Binder design against a YdhG-like domain

A phenylalanine in a surface loop is the most distinctive residue of this site on the target, a YdhG-like domain-containing protein from Hyphomonadaceae. Nearby runs a helix rich in acidic side chains. All structures and outcomes described here are computed rather than measured, and real binding may differ.

The target sequence is: MPLPKAVAGYFDKLEGPMKAVAIRLSEAVYERGPHLKATYAWGQPCWIGNERVVSIMAHARHCNLQLWSGARMAEQYFGRIEGSGKMLRHVKVRSPDEIDDELIDIIDRAIQLDQDAPVRVR

The starting design, a minibinder of 90 residues, is: LRLLPQAEAEAVFRRLAAASFERFNAEYGPRPPHLSRREYREIAERFLDNLADFLLRVARRRYEEPGNLEPLRAVIREIRARRLREVMSR

Computed backbone of the complex, before any changes:
Amino acid sequence: MPLPKAVAGYFDKLEGPMKAVAIRLSEAVYERGPHLKATYAWGQPCWIGNERVVSIMAHARHCNLQLWSGARMAEQYFGRIEGSGKMLRHVKVRSPDEIDDELIDIIDRAIQLDQDAPVRVR
Amino acid sequence: LRLLPQAEAEAVFRRLAAASFERFNAEYGPRPPHLSRREYREIAERFLDNLADFLLRVARRRYEEPGNLEPLRAVIREIRARRLREVMSR
């Protein structure tokens, strides 16, 4: 997967089991939204369409798929999307197996929201 | 991203439905005391309609015969009906 150097550097510096999860998440994002531009912003890889769509943050025991339109999606996925922000929400991913049909649907929905009603710039 | 024959797609649907229903039950397993039975049914029906829509999107992405979705729609309707009966029986 072709990533800009700053983004690739984020993944390269990761250690431990969440490195593989983070890389698999980035691959899933690319597979669903190859038109998205990967960039490094806010200390994390971020994928931009018309506006911000998703980001990935690796933590010690899980990765977050950050959803910049997450508040508008959360009800549809009944507890899978977590957090309390006005717009930004996240899905915790702990293993490659959790990159399942539901997570793919979440990524697709996030991309669709960016096409239909991009996140307002602040 | 492999396309699935009907039996495998049905198994995927049942697994996804079970996972979603487990999360629904974590909040709404027993009817909350502040909700009437009618309000509880409305919440359950909204959840199940969203689940059915989700399963149909999975069907369109994963089923080997995307021009013939009716067998999978029938499974989705069965899952919805069964889960609604389960919710309303407790």

The binder's first two helices face the loop carrying target Phe78 and the helix carrying target Asp101, Glu102 and Asp105. Every edit is made in the binder, and each variant is compared with the parent sequence, the best design up to that point.

The first variant combines N50M, F54Y and R57W in the second helix. Binder Asn50 touches target Gln76, Phe54 lies against the acidic helix, and Arg57 forms a salt bridge with target Asp105. Against the parent sequence, the computed effect on binding is strongly negative. No reliable placement on the target emerges. Lost charge and added bulk may each contribute.

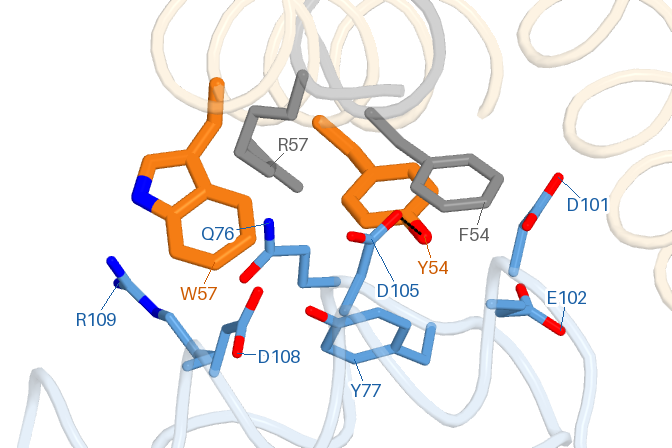
F54Y and R57W near target Tyr77, Asp101, Glu102 and Asp105, with old side chains gray, new ones orange and target residues blue. Dashes in these pictures mark polar contacts in a single prediction; the text follows the consensus of the predictions, so the two can differ.

F54W alone enlarges the binder ring that rests on target Asp101, Glu102 and Asp105. The variant shows much poorer predicted binding. Its position is uncertain, but an indole may be too large for the space the phenyl ring fills.

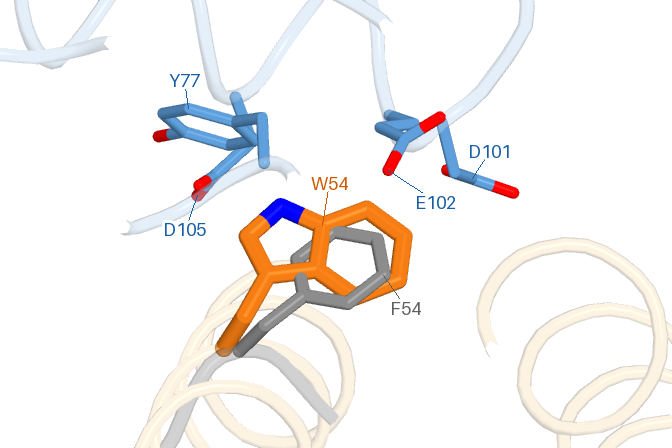
F54W overlaid on the parent pose, beside target Asp101, Glu102 and Asp105.

R23V edits the first helix. Binder Arg23 hydrogen-bonds to the backbone of target Tyr77 and Phe78, lies along the loop from Phe78 to Arg80, and pairs with Glu102. Swapping in valine is expected to leave a far weaker binder. No convincing complex forms, probably because valine has neither the reach nor the charged, hydrogen-bonding tip that links loop and helix.

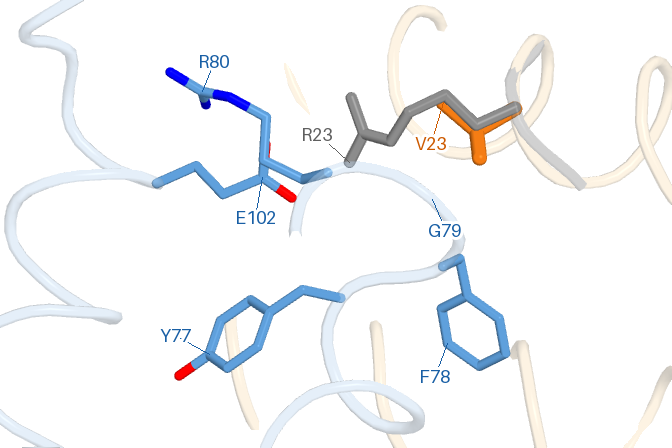
R23V overlaid on the parent pose, beside target Tyr77, Phe78 and Glu102.

V12H, R46S and R62M come together. Binder Val12 grazes target Asp101, while binder Arg46 and Arg62 form salt bridges with target Glu75 and Asp101, respectively. Under these edits, the modelled interface becomes much weaker. The new contacts cannot be assigned, though the loss of charge pairing is a plausible cause.

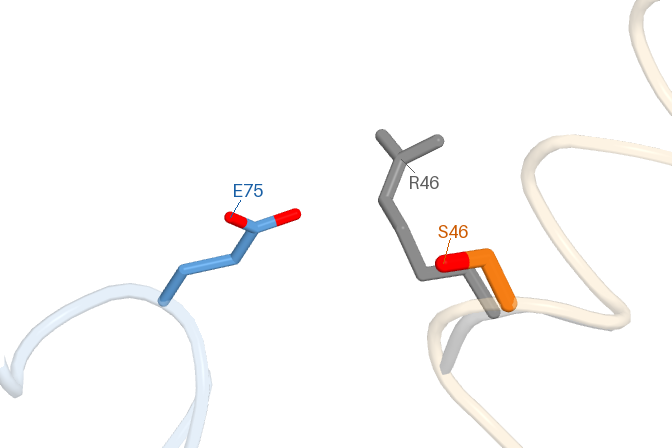
R46S overlaid on the parent pose, opposite target Glu75.

The next variant joins L16E and R46K to R23V. Binder Leu16 touches target Asp101, Arg46 pairs with target Glu75, and Arg23 holds the target loop. The computed result is strongly negative for binding, with no settled pose. R23V could account for this alone, so little is learned about the lysine or the glutamate.

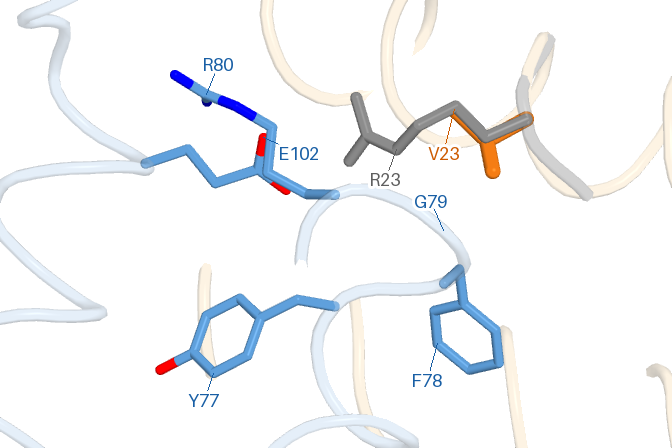
R23V from this combination, overlaid on the parent pose near target Phe78 and Glu102.

R57Q puts a neutral amide in place of the binder arginine that leans on target Asp105 and pairs with its charge. The variant shows far poorer predicted binding. It has no dependable placement, which suggests that a shorter hydrogen-bond donor cannot substitute for the salt bridge.

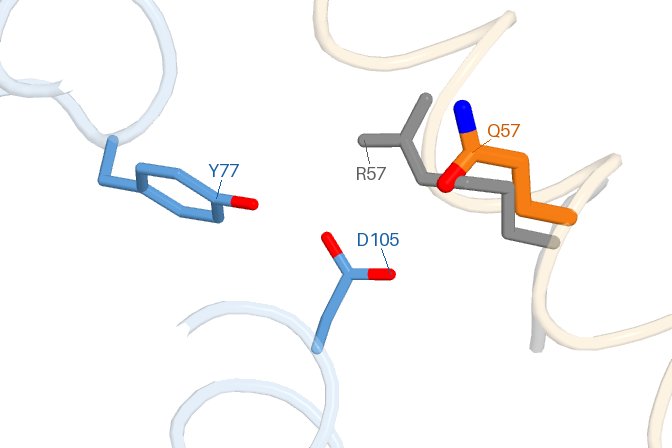
R57Q overlaid on the parent pose, near target Tyr77 and Asp105.

R57Y replaces the same partner of target Asp105 with an aromatic ring. This swap is expected to leave a much weaker binder, and the pose is again unresolved. Tyrosine and glutamine differ greatly in shape, so their shared lack of positive charge is the likelier explanation.

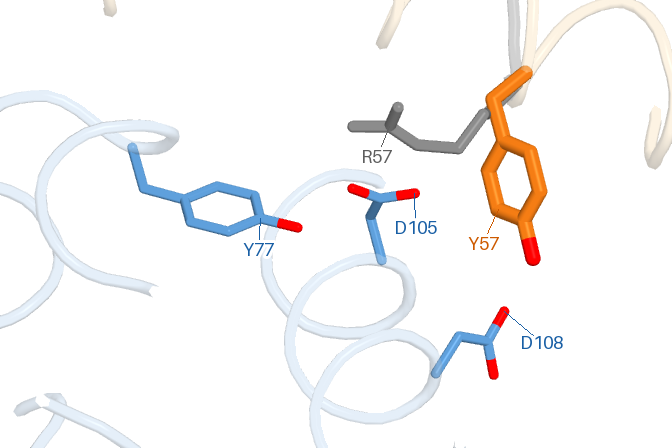
R57Y overlaid on the parent pose, near target Tyr77, Asp105 and Asp108.

L1M changes the binder's first residue, a loop leucine with no lasting target contact. Under this edit, the predicted interface becomes much stronger. Binder Met1 settles against target Asp100, perhaps because its longer, unbranched side chain reaches a surface that leucine cannot. The edit is carried forward into the parent sequence.

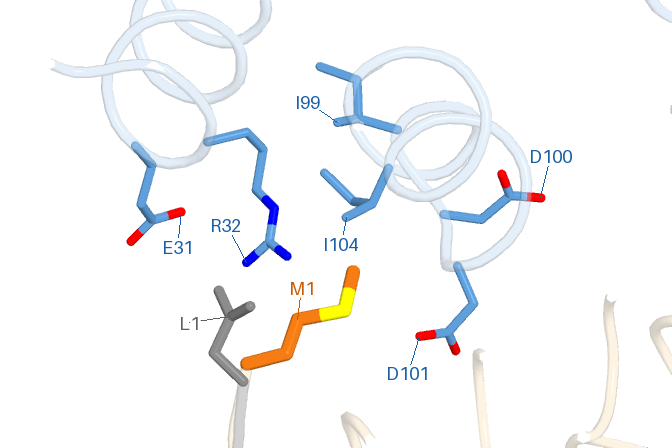
L1M beside target Ile99, Asp100 and Asp101.

N68D adds a negative charge at a binder loop residue that does not engage the target. Computed against the new parent sequence, it is negative for binding. Asp68 also makes no steady contact, while binder Arg23 loses its hydrogen bond to the backbone of target Tyr77. Local contacts do not explain this indirect effect.

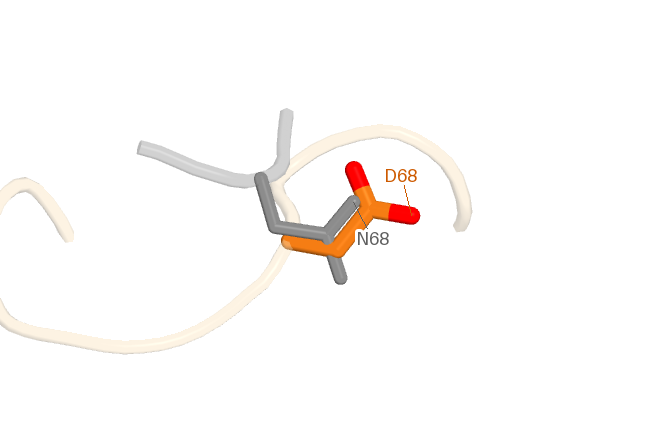
N68D, with no target residue near enough to draw.

L16Y alters a first-helix leucine that now only brushes target Asp100, Asp101 and Glu102. The variant shows essentially unchanged predicted binding. Binder Tyr16 rests on target Asp100 and Asp101 and hydrogen-bonds to the latter's backbone and side chain, but binder Glu27 loses touch with target Phe78. Gain and loss may cancel, and the edit is not kept.

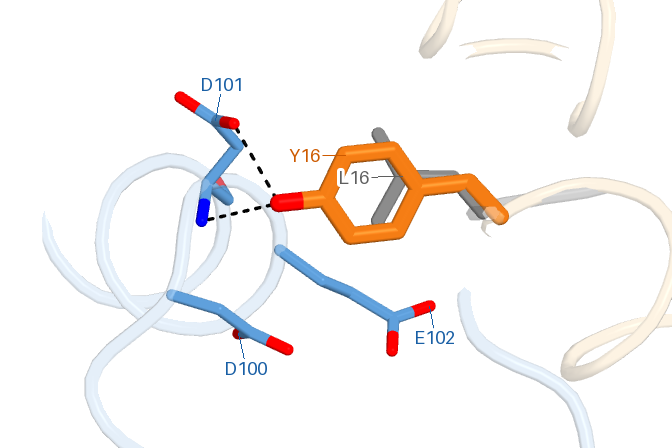
L16Y beside target Asp100, Asp101 and Glu102.

F24H, Y28E and R61K span the site. Binder Phe24 and Tyr28 lie against target Phe78. Binder Arg61, although close to the like charge of target Arg32, engages the carboxylate and backbone of target Asp101 and touches Ile104. These swaps are expected to leave a far weaker binder. No clear pose remains, and either the more polar setting for Phe78 or the missing guanidinium could be responsible.

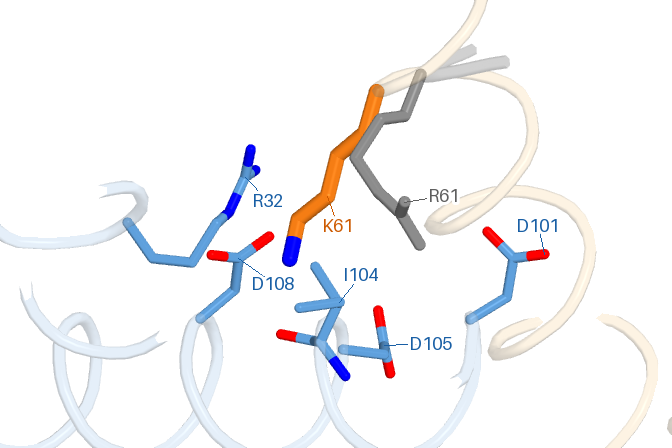
R61K overlaid on the parent pose, among target Arg32, Asp101 and Ile104.

E27F replaces a first-helix glutamate that touches target Phe78. The modelled interface becomes neither appreciably stronger nor weaker. Binder Phe27 touches the same ring, so another aromatic neighbour apparently adds little. The parent sequence stands.

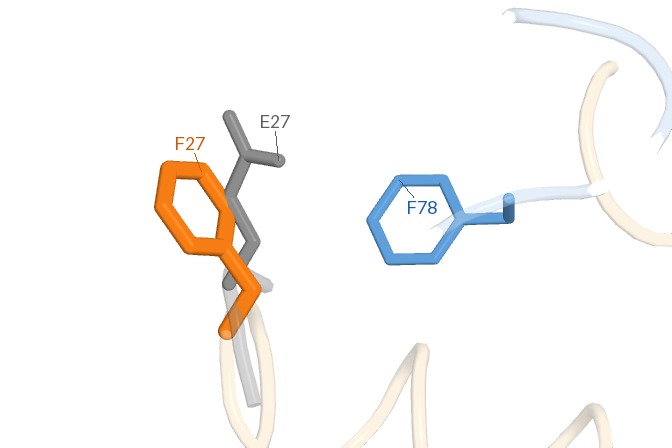
E27F next to target Phe78.

R23Q, F24D and R46Q alter the binder arginine along the target loop, the ring beside target Phe78 and the partner of target Glu75. The computed effect on binding is strongly negative, and the binder cannot be placed reliably. Removing positive charges while adding a carboxylate probably suits this acidic site poorly, though no edit can be singled out.

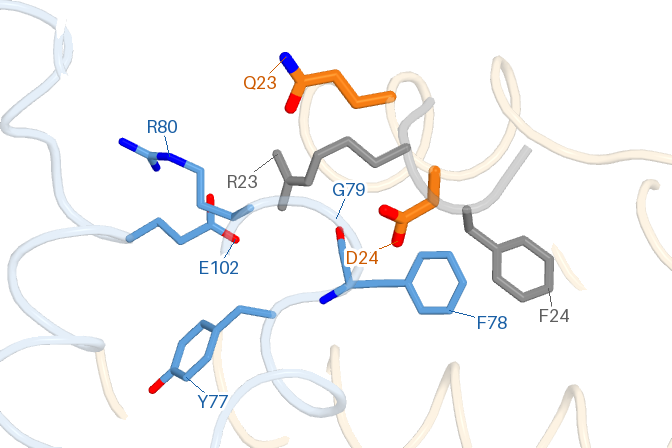
R23Q and F24D overlaid on the parent pose, near target Phe78 and Glu102.

In the variant with V12Y, F24Y and R62Q, the original valine skims target Asp101, the phenylalanine meets target Phe78, and the arginine pairs with Asp101. Predicted binding is much poorer. The binder shifts, and none of the new side chains keeps a steady contact. Binder Arg23 and Arg61 also lose their hydrogen bonds to the backbone of target Tyr77 and Asp101, respectively. The added hydroxyl at position 24, the bulk at 12 or the lost charge at 62 might each drive the shift.

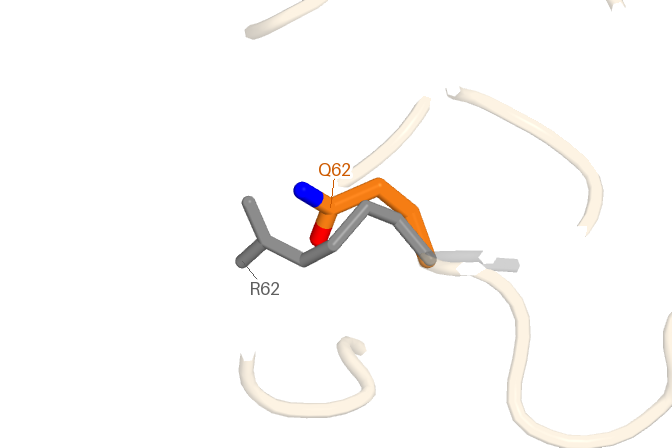
R62Q with the old binder laid onto the new pose and no target residue near enough to draw.

E27K, L56S and V58L follow. Binder Glu27 touches target Phe78, while in the second helix Leu56 has no regular target partner and Val58 touches target Asp101. Swapping in all three is expected to give a stronger binder. Lys27 and Leu58 keep their predecessors' partners, and Ser56 stays off the target. Binder Asn50 gains a hydrogen bond to the backbone of target Glu75. Binder Arg23 comes near target Arg80, and it and binder Arg57 lose some packing but retain their salt bridges. Better charge complementarity or fuller packing by leucine may explain the gain, but the contributions cannot be separated. All three edits enter the parent sequence.

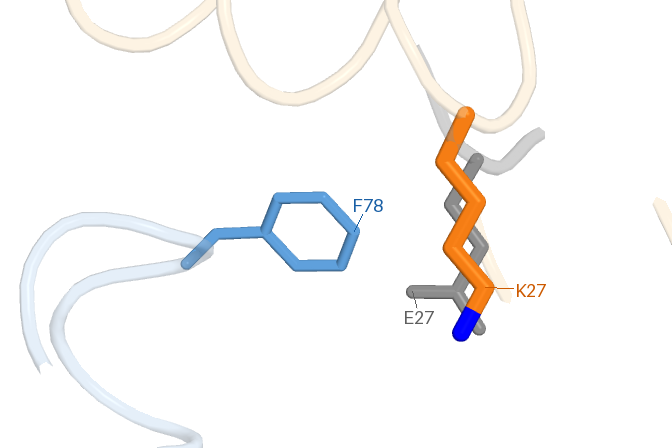
E27K next to target Phe78.

F24L exchanges a binder ring lying against target Phe78 for an aliphatic side chain. The predicted interface becomes much weaker. Leu24 makes no lasting contact. Binder Ser20, Leu51 and Phe54 now meet the target ring, but binder Lys27 leaves it and Arg23 loses its hold on target Tyr77 and Gly79. The phenyl shape seems to position the loop in a way that hydrophobicity alone does not.

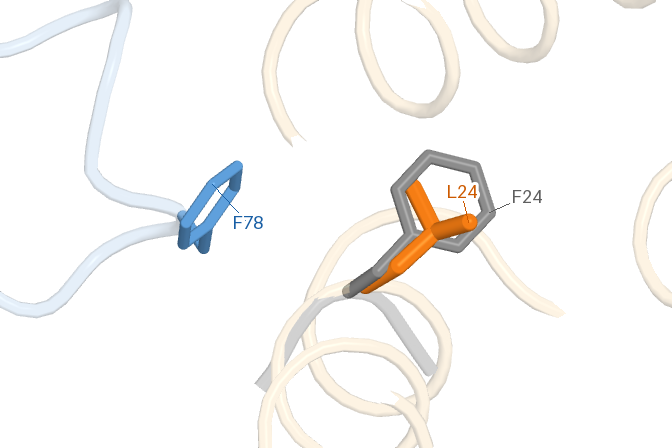
F24L next to target Phe78.

R23Y, R57H and R61H put rings in place of the binder arginines paired with target Glu102, Asp105 and Asp101, respectively. The computed outcome is strongly negative for binding, with no trustworthy pose. Histidine is mostly uncharged at neutral pH, so these salt bridges are probably all forfeited.

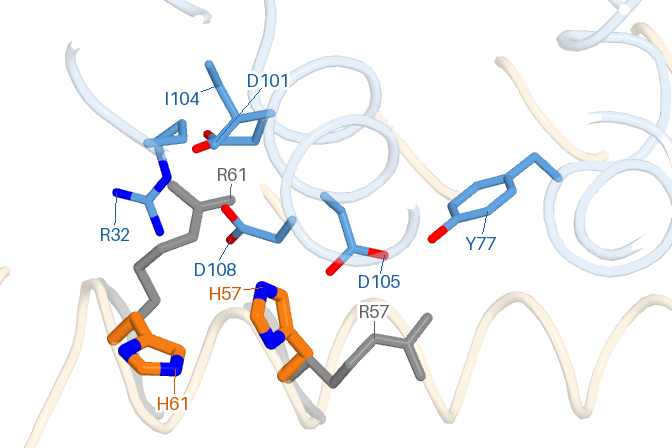
R61H and R57H overlaid on the parent pose, near target Asp101, Ile104 and Asp105.

R23L, F54V and R62E change the binder's link to the target loop, its ring on the acidic helix and a salt bridge to target Asp101. The variant shows far poorer predicted binding. Its contacts are undefined, but lost hydrogen bonds, thinner packing and repulsion between carboxylates could all contribute.

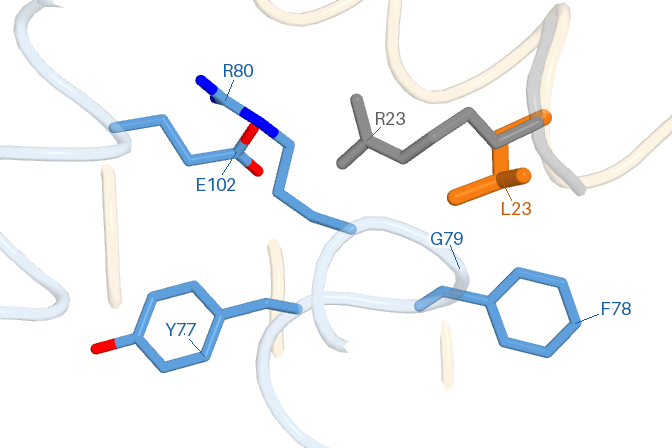
R23L overlaid on the parent pose, beside target Tyr77, Phe78 and Glu102.

L16Y, R23I and F47M replace the binder leucine grazing target Asp100 to Glu102, the arginine along the target loop and a second-helix ring touching target Phe78. The swaps are expected to leave a much weaker binder. Tyr16 hydrogen-bonds to target Asp100 and the backbone of Asp101 and Glu102. Binder Ile23 merely rests on target Phe78, and binder Met47 has no steady partner. The tyrosine's bonds apparently cannot repay the losses around the loop.

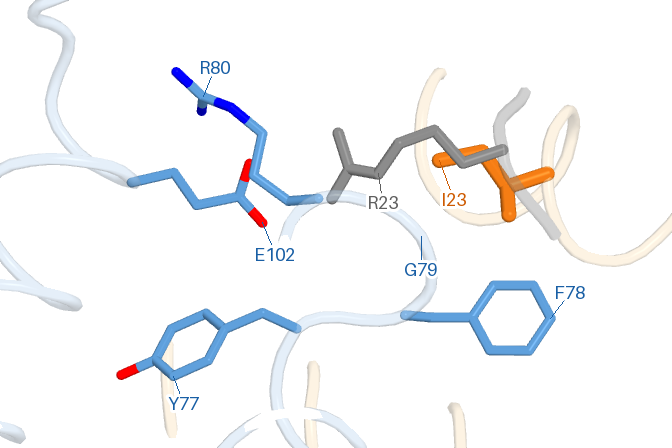
R23I beside target Tyr77, Phe78 and Glu102.

The best design overall carries L1M, E27K, L56S and V58L, and is predicted to bind far better than the starting design. Its sequence is: MRLLPQAEAEAVFRRLAAASFERFNAKYGPRPPHLSRREYREIAERFLDNLADFLSRLARRRYEEPGNLEPLRAVIREIRARRLREVMSR

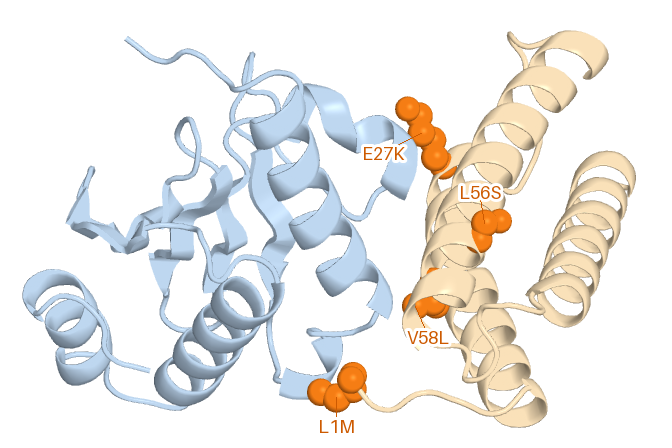
The final complex, with the target pale blue, the binder pale orange and side chains that differ from the start as orange spheres.

The predictions favor a binder that surrounds target Phe78 with aromatic rings and meets the nearby carboxylates with arginines. Single edits give the clearest support to binder Arg23 for the loop backbone and target Glu102, Arg57 for target Asp105, Phe24 against target Phe78, Phe54 on the acidic helix, and Met1 at target Asp100. Binder Tyr28 and Phe47 complete the aromatic cluster, and Arg46, Arg61 and Arg62 supply further salt bridges, although the evidence for these comes only from combined edits. Binder positions 16 and 27 tolerate some change, and Lys27, Ser56 and Leu58 are favored as a set. The predictions argue against neutralizing the interface arginines, adding negative charge, or reshaping the phenyl rings at binder positions 24 and 54, even by substitutions that look conservative.